# Side-chain swaps in a minibinder against rabbit albumin

Target, a domain of rabbit (Oryctolagus cuniculus) albumin: GKSLISAAQERLRCASIQKFGDRAYKAWALVRLSQRFPKADFTDISKIVTDLTKVHKECCHGDLLECADDRADLAKYMCEHQETISSHLKECCDKPILEKAHCIYGLHNDETPAGLPAVAEEFVEDKDVCKNYEEAKDLFLGKFLYEYSRRHPDYSVVLLLRLGKAYEATLKKCCATDDPHACYAKVLDEFQP

Starting minibinder, 63 residues: MVTPDMIEEAYYRAFALATGDEELGKKYGKEFKEIILNESDDELEKIYSWVQDILDMAIEGFN

Backbone model:
């Protein structure tokens, strides 16, 4: 039944975390959670990614009490912030504690907010792109993935990860030149749909 | 439409790529197919989507 399905999924998840490593797994989770919870702000998504990854690693390492406690804490956090995370959370948050996390795990994507500015405004056109990247590196790249992914629930996770990897490579190359904006603005125009 | 055979293949390939173990991947893929045979179409689609994301990452060789 469902316990056997969950065990098989955990087996594959654990193999994948070990193979891909922490950074790649967090990037994957960031993309999927941003697509699922597009109205949540980046701070909330980042916390959920961090906490969920910790839960999965605890379960994979056999730390079952920690895994269960931290999963419950994450569900509690999400339910306490449901108005800013997802309109779909109410259904799950009204359920008993043992069912709450499973319900949340299976939620469909919420609607993308209307009127979001173009991703290019912050990540291409802003004169401080290289400064912001150099100051926080992965945090800045994570923000890019979040903003792009929340706007594109129709894109595959792999496509979005490729876009993030291409953006990172572009910044590494272009921020080392004497005119970074000219360098990355032309390249990044090619990433727009 | 998603079939249990599609899920078996995706699980097998994802596990084999993640671990380097082809024979264990085949075994676990077959076992997973048996576990999910009677799931609704909606549940099969959710399962496949998740497994396919893992497989796509493994094929792309992220990190």
């Amino acid at each position: 039944g469902k316990s056997l399905i969950s065990a098989a999924q955990e087996r594959l998840r654990c193999a994948s975390i070990q193979k891909f490593g922490d950074r790649a797994y967090k990037a994957w989770a960031l993309v999927r959670l941003s697509q699922r919870f597009p109205k949540a702000d980046f701070t909330d998504i980042s916390k959920i990614v961090t906490d969920l990854t910790k839960v999965h690693k605890e379960c994979c390492h056999g730390d079952l009490l920690e895994c269960a406690d931290d999963r419950a804490d994450l569900a509690k956090y999400m339910c306490e912030h449901q108005e800013t995370i997802s309109s779909h959370l109410k259904e799950c948050c009204d359920k008993p504690i043992l069912e709450k996390a499973h319900c949340i795990y299976g939620l469909h994507n919420d609607e993308t907010p209307a009127g979001l500015p173009a991703v290019a405004e912050e990540f291409v056109e802003d004169k401080d792109v290289c400064k912001n990247y150099e100051e926080a590196k992965d945090l800045f790249l994570g923000k890019f993935l979040y903003e792009y992914s929340r706007r594109h629930p129709d894109y595959s996770v792999v496509l979005l990860l490729r876009l993030g990897k291409a953006y990172e490579a572009t910044l590494k190359k272009c921020c080392a030149t004497d005119d970074p904006h000219a360098c990355y603005a032309k390249v990044l125009d090619e990433f727009q749909p | 439409m998603v079939t249990p055979d599609m899920i078996e293949e995706a699980y097998y390939r994802a596990f084999a790529l993640a671990t380097g173990d082809e024979e264990l991947g085949k075994k676990y893929g077959k076992e997973f197919k048996e576990i999910i045979l009677n799931e609704s179409d909606d549940e099969l689609e959710k399962i496949y989507s998740w497994v396919q994301d893992i497989l796509d990452m493994a094929i792309e060789g992220f990190n």

The site centered on the target's first helix. Binder helices 1 and 2 covered its L4, I5, A8, R11, L12 and A15, while helix 3 ran past that helix to the target's F20, W28, V158 and R162. Every structure and binding outcome here came from a computational prediction, and none was measured.

Each trial was compared with the parent, meaning the best design up to that point.

## Trial 1: A18L

A18, on binder helix 1, touched only the target's A15. With A18L, the binder was predicted to hold the target more firmly, and this design became the parent. Leucine kept that contact and reached the target's S16, K19 and F20, although binder I54 drew away from target S16 and W28. The larger side chain probably covered surface that alanine had left open.

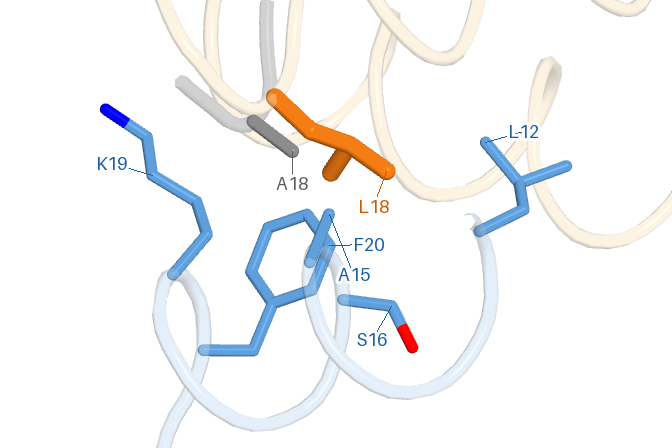
A18L, with the old side chain in gray, the new one in orange and target residues L12, A15, S16, K19 and F20 in blue. Throughout, dashed lines are the polar contacts of just the one model drawn; the description keeps to bonds found in a majority of the models.

## Trial 2: I35L and F62Q

I35, on binder helix 2, lay against the target's L4 and I5. F62, on helix 3, had started against target V158, L161 and K165 but had no stable contact in this parent. Together, the swaps left the modelled interaction about the same, and neither was kept. Leucine met the same residues as isoleucine, suggesting a similar hydrophobic role, and glutamine found no partner.

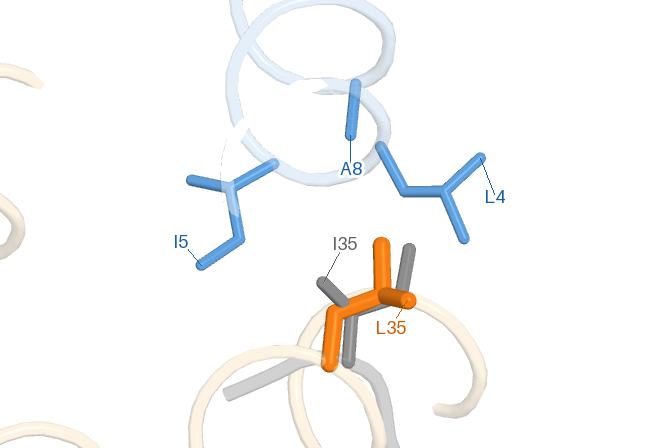
I35L beside target L4, I5 and A8.

## Trial 3: I47M and G61L

On binder helix 3, I47 rested on the target's I5, and G61 only grazed its F20. With both swaps, the binder appeared to bind more tightly in the prediction, and both were carried forward. Methionine stayed on target I5, leucine settled against target F20, and binder I54 regained target W28. Added hydrophobic cover at position 61 is a plausible reason, but neither swap was tested alone.

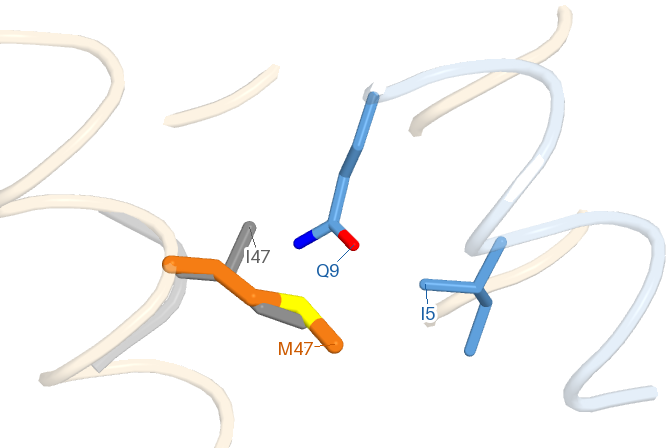
I47M beside target I5 and Q9.

## Trial 4: E34R and W50F

E34, on binder helix 2, had no lasting contact, while W50, on helix 3, lay across the target's Q9, L12 and R13. With these swaps, the binder was predicted to hold the target less firmly, so the parent stayed. Arginine found no partner either. Phenylalanine traded target L12 for Y105, and binder K46 lost its hydrogen bond to the backbone of target G106. The smaller ring may have fitted less well, though the charge reversal could also have contributed.

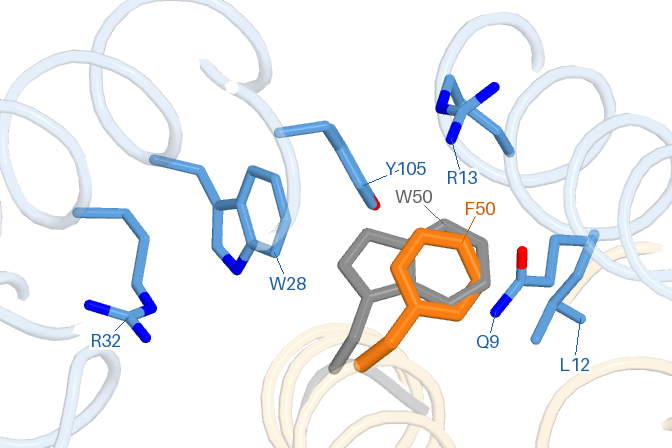
W50F among target Q9, L12, R13, W28, R32 and Y105.

## Trial 5: F62Q

Binder F62 now leaned on the target's K19. F62Q strengthened the computed interaction and joined the parent. Glutamine made no stable contact, so the contacts do not explain the gain. The same swap had brought no benefit in trial 2, where it came with I35L and preceded M47 and L61, which suggests that its value depended on context.

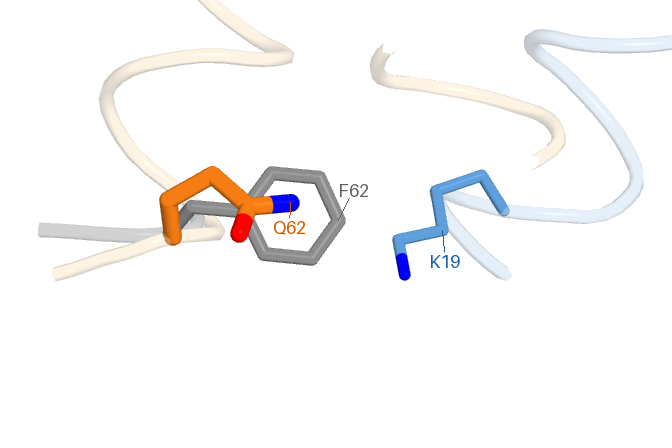
F62Q near target K19.

## Trial 6: I35A and W50F

Binder I35 covered the target's L4 and I5, and W50 its Q9, L12 and R13. With both shortened, the modelled binder appeared to bind less tightly, and the pair was dropped. Alanine hardly reached its two neighbors, and phenylalanine again missed target L12. Lost hydrophobic contact at either position could account for this. W50F had now featured in two setbacks, but never by itself.

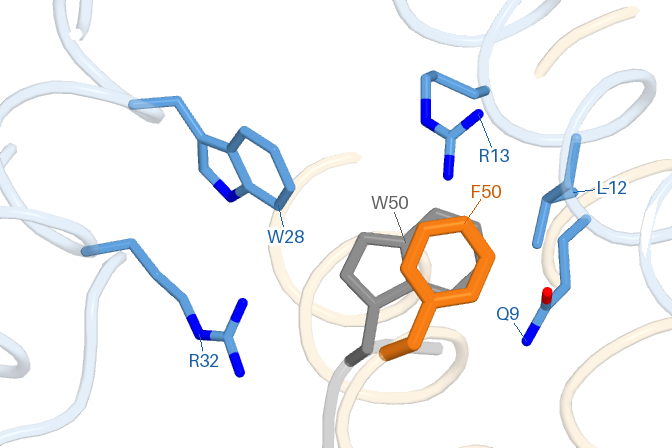
W50F among target Q9, L12, R13, W28 and R32.

## Trial 7: Y28E

Y28, on binder helix 2, lay against the target's R11. With Y28E, the binder was predicted to hold the target about as firmly, and the parent was retained. Glutamate formed a salt bridge with that arginine, but binder A14, F15 and F32 lost touch with target L12, A15 and I5, respectively. The charge pair may only have offset looser packing nearby.

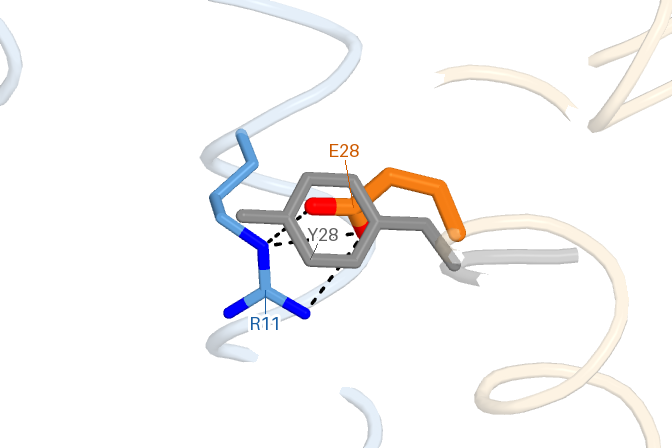
Y28E beside target R11.

## Trial 8: Y11V and Y28W

Y11, on binder helix 1, touched the target's A8 and L12 and hydrogen-bonded to the A8 backbone, while binder Y28 met target R11. The two swaps weakened the predicted interaction and were discarded. Tryptophan still touched the arginine, but valine had no lasting contact. Valine lacks both the reach and the hydroxyl of tyrosine, which probably contributed, although this trial could not separate the swaps.

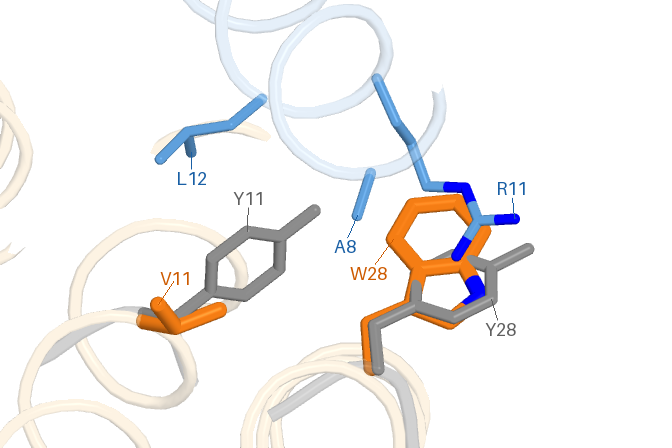
Y11V and Y28W with target A8, R11 and L12.

## Trial 9: A14Q

A14, on binder helix 1, sat against the target's L12. With A14Q, the binder appeared to bind far less tightly in the model, so alanine stayed. Glutamine still touched that leucine, but helix 3 contacts shifted: binder K46 and D53 lost their hydrogen bonds to target G106 and W28, and W50 left target R13. A long polar side chain in a tight hydrophobic space likely disturbed the seating of the binder.

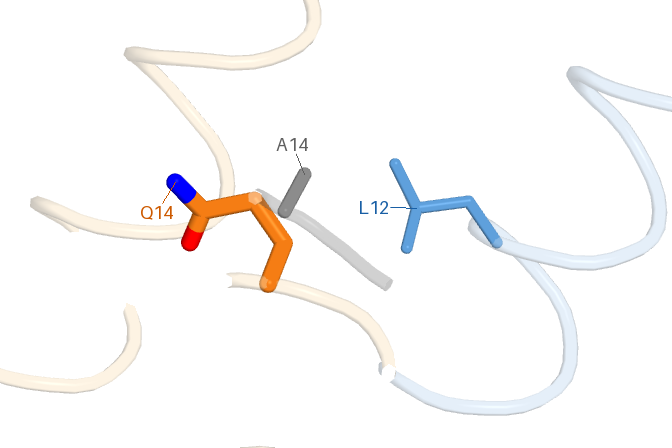
A14Q against target L12.

## Trial 10: W50Y

Binder W50 spanned the target's Q9, L12 and R13. With W50Y, the predicted hold on the target was about as firm as before, and the swap was not adopted. Tyrosine lay against target W28 and Y105 instead. These contacts apparently made up for the old ones, so tryptophan was not the only workable ring here.

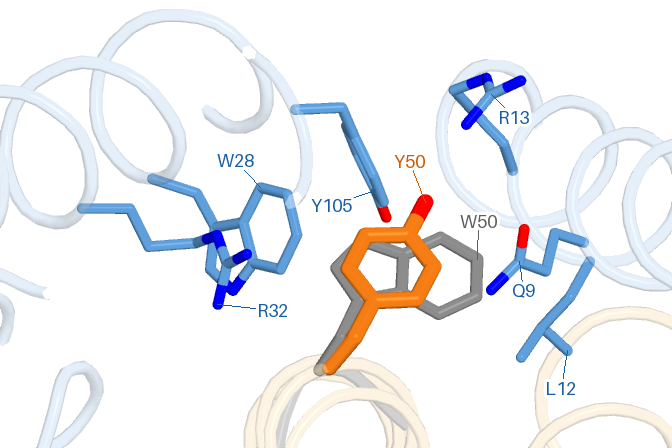
W50Y among target Q9, L12, R13, W28, R32 and Y105.

## Trial 11: K46F

K46, on binder helix 3, touched the target's G106 and H108 and hydrogen-bonded to the G106 backbone. K46F left the computed interaction essentially alone, and the parent stood. Phenylalanine kept both neighbors without the hydrogen bond, while binder W50 gained one to target Y105. Either the lysine's bond was worth little or the new contacts compensated.

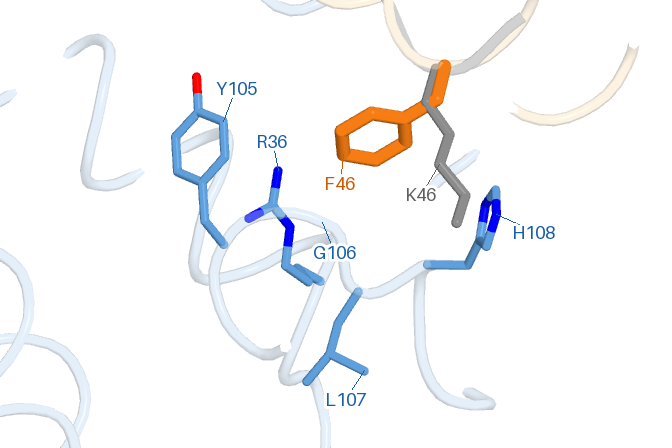
K46F near target R36, Y105, G106, L107 and H108.

## Trial 12: Y11V

Binder Y11, with its ring on the target's A8 and L12 and its bond to the A8 backbone, was now swapped alone. With Y11V, the modelled binder appeared to bind slightly less tightly, and tyrosine was kept. Valine lost those contacts, but binder Y28 formed hydrogen bonds to the backbone of both target residues. This second tyrosine may have softened the loss, a role that tryptophan did not fill in trial 8.

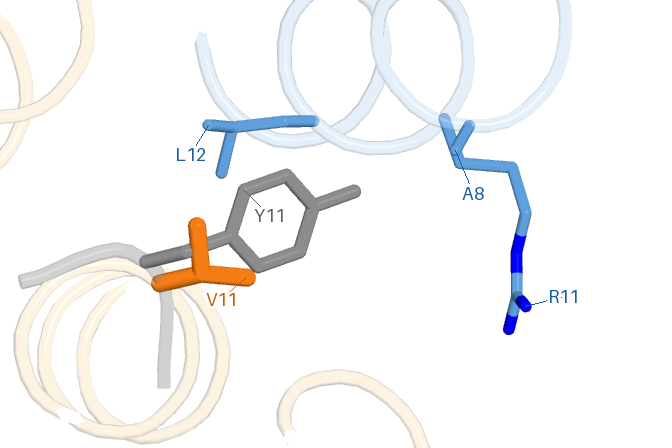
Y11V with target A8, R11 and L12.

## Trial 13: I35Y

Binder I35 rested on the target's L4 and I5. With I35Y, the binder was expected to hold the target about as firmly, and the parent did not change. Tyrosine kept both contacts and added target A8, while binder E39 lost its salt bridge to target K2. The position seemed to have room for a ring without rewarding the extra bulk.

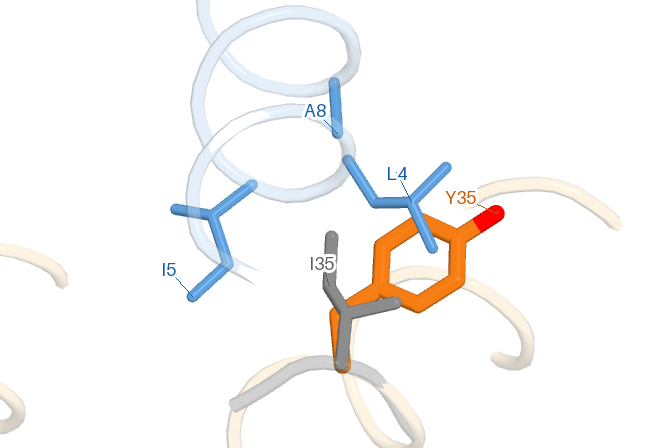
I35Y beside target L4, I5 and A8.

## Trial 14: T19I and F32Q

T19, on binder helix 1, only brushed the target's A15, whereas F32, on helix 2, covered its I5 and A8. This pair greatly weakened the predicted interaction and was dropped. Isoleucine remained as peripheral as threonine. Glutamine left target I5 and scarcely reached A8, and binder Y11 and A14 came away from target A8 and L12, respectively. The contacts pointed toward the missing ring, though the pair alone could not establish that.

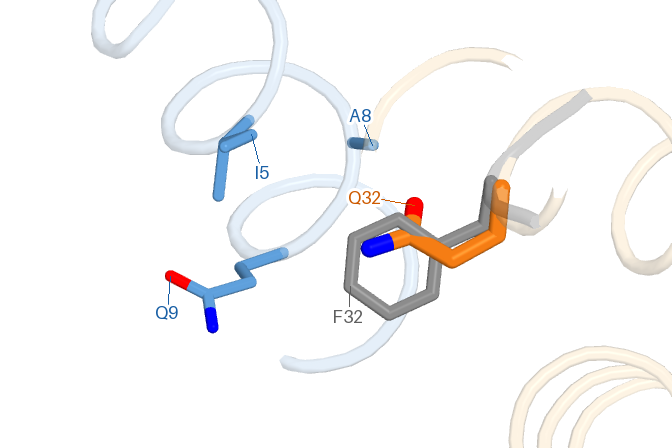
F32Q beside target I5, A8 and Q9.

## Trial 15: F32Q

Binder F32, over the target's I5 and A8, was next swapped with T19 left in place. With F32Q, the binder appeared to bind far less tightly in the prediction, and the parent was kept. Glutamine again only grazed target A8, and binder Y11 and A14 lost the same contacts. F32Q was therefore sufficient for a large loss, probably because the ring both buried nonpolar target surface and supported the neighboring helix 1 contacts.

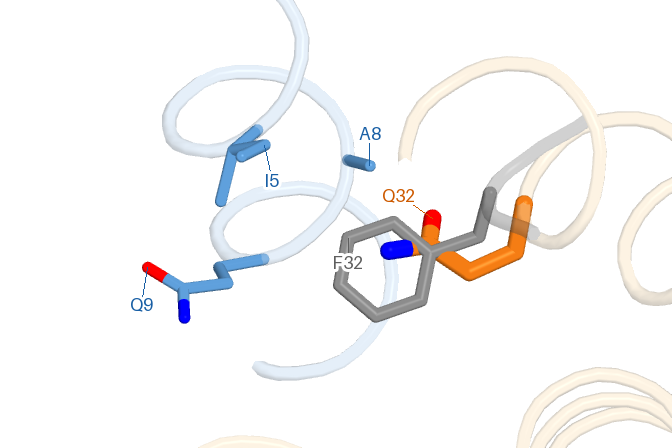
F32Q as a single swap, with target I5, A8 and Q9.

## Trial 16: L61D and Q62F

At the end of binder helix 3, L61 lay on the target's K19 and F20, and Q62 had no stable partner. With these swaps, the binder was predicted to hold the target less firmly, and neither was kept. Aspartate lost target F20 and only skimmed K19, forming no salt bridge, while phenylalanine reached target V158 and L161. A short charged group probably suited the aromatic surface poorly, but the trial also undid the favorable F62Q, so either swap could be responsible.

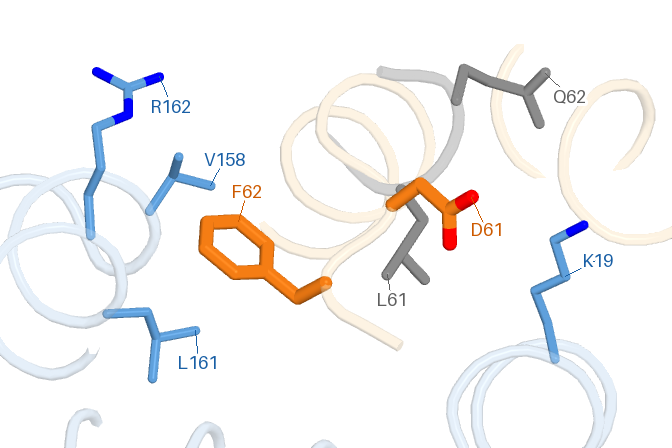
L61D and Q62F near target K19, V158, L161 and R162, with the old binder laid onto the new pose.

## Trial 17: Y11V and Y28D

Binder Y11 engaged the target's A8 and L12, and binder Y28 its R11. Replacing both sharply weakened the computed interaction, and the parent stayed. Valine made no lasting contact. Binder D28 and E31 formed salt bridges with target R11, yet binder A14, F15 and F32 each lost a hydrophobic contact. The loss far exceeded that of Y11V alone, plausibly because aspartate could not stand in for the missing tyrosine as Y28 had.

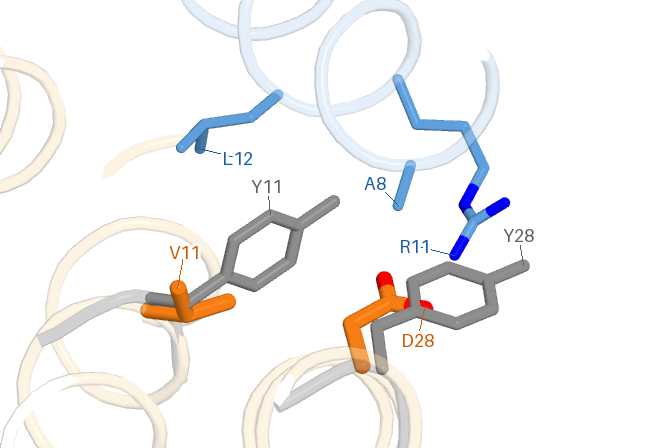
Y11V and Y28D with target A8, R11 and L12.

## The final design

The best design overall came from trial 5 and carried A18L, I47M, G61L and F62Q. It was predicted to bind far better than the start, with a confidently modelled interface.

Final sequence: MVTPDMIEEAYYRAFALLTGDEELGKKYGKEFKEIILNESDDELEKMYSWVQDILDMAIELQN

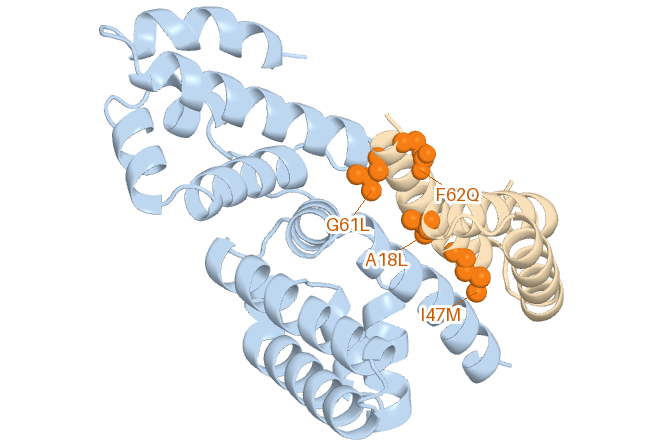
The whole final complex, with the target in pale blue, the binder in pale orange and the side chains changed from the start as orange spheres.

## What this target wants from a binder

The predictions favor close hydrophobic cover of the target's first helix. That means a large nonpolar side chain like binder F32 over target I5 and A8, and a small one like binder A14 against target L12. Glutamine was very costly at both positions. Tyrosine is favored at binder position 11, where it bonds to the target backbone. Binder Y28 could give way to glutamate while Y11 remained, but replacing both tyrosines is best avoided, even in exchange for salt bridges.

Around target K19 and F20, the predictions favor leucine at binder position 18 and, less certainly, at 61, followed by glutamine rather than phenylalanine at 62. Binder M47, which arrived together with L61, covers target I5. Further along helix 3, D53 and E60 pair with target R32 and R162, though neither was varied.

Other binder positions allow some choice: isoleucine, leucine or tyrosine at 35, lysine or phenylalanine at 46, and tryptophan or tyrosine at 50. Alanine at 35, phenylalanine at 50 and aspartate at 61 appeared only in double swaps, all with weaker predicted binding, so the case against each is tentative.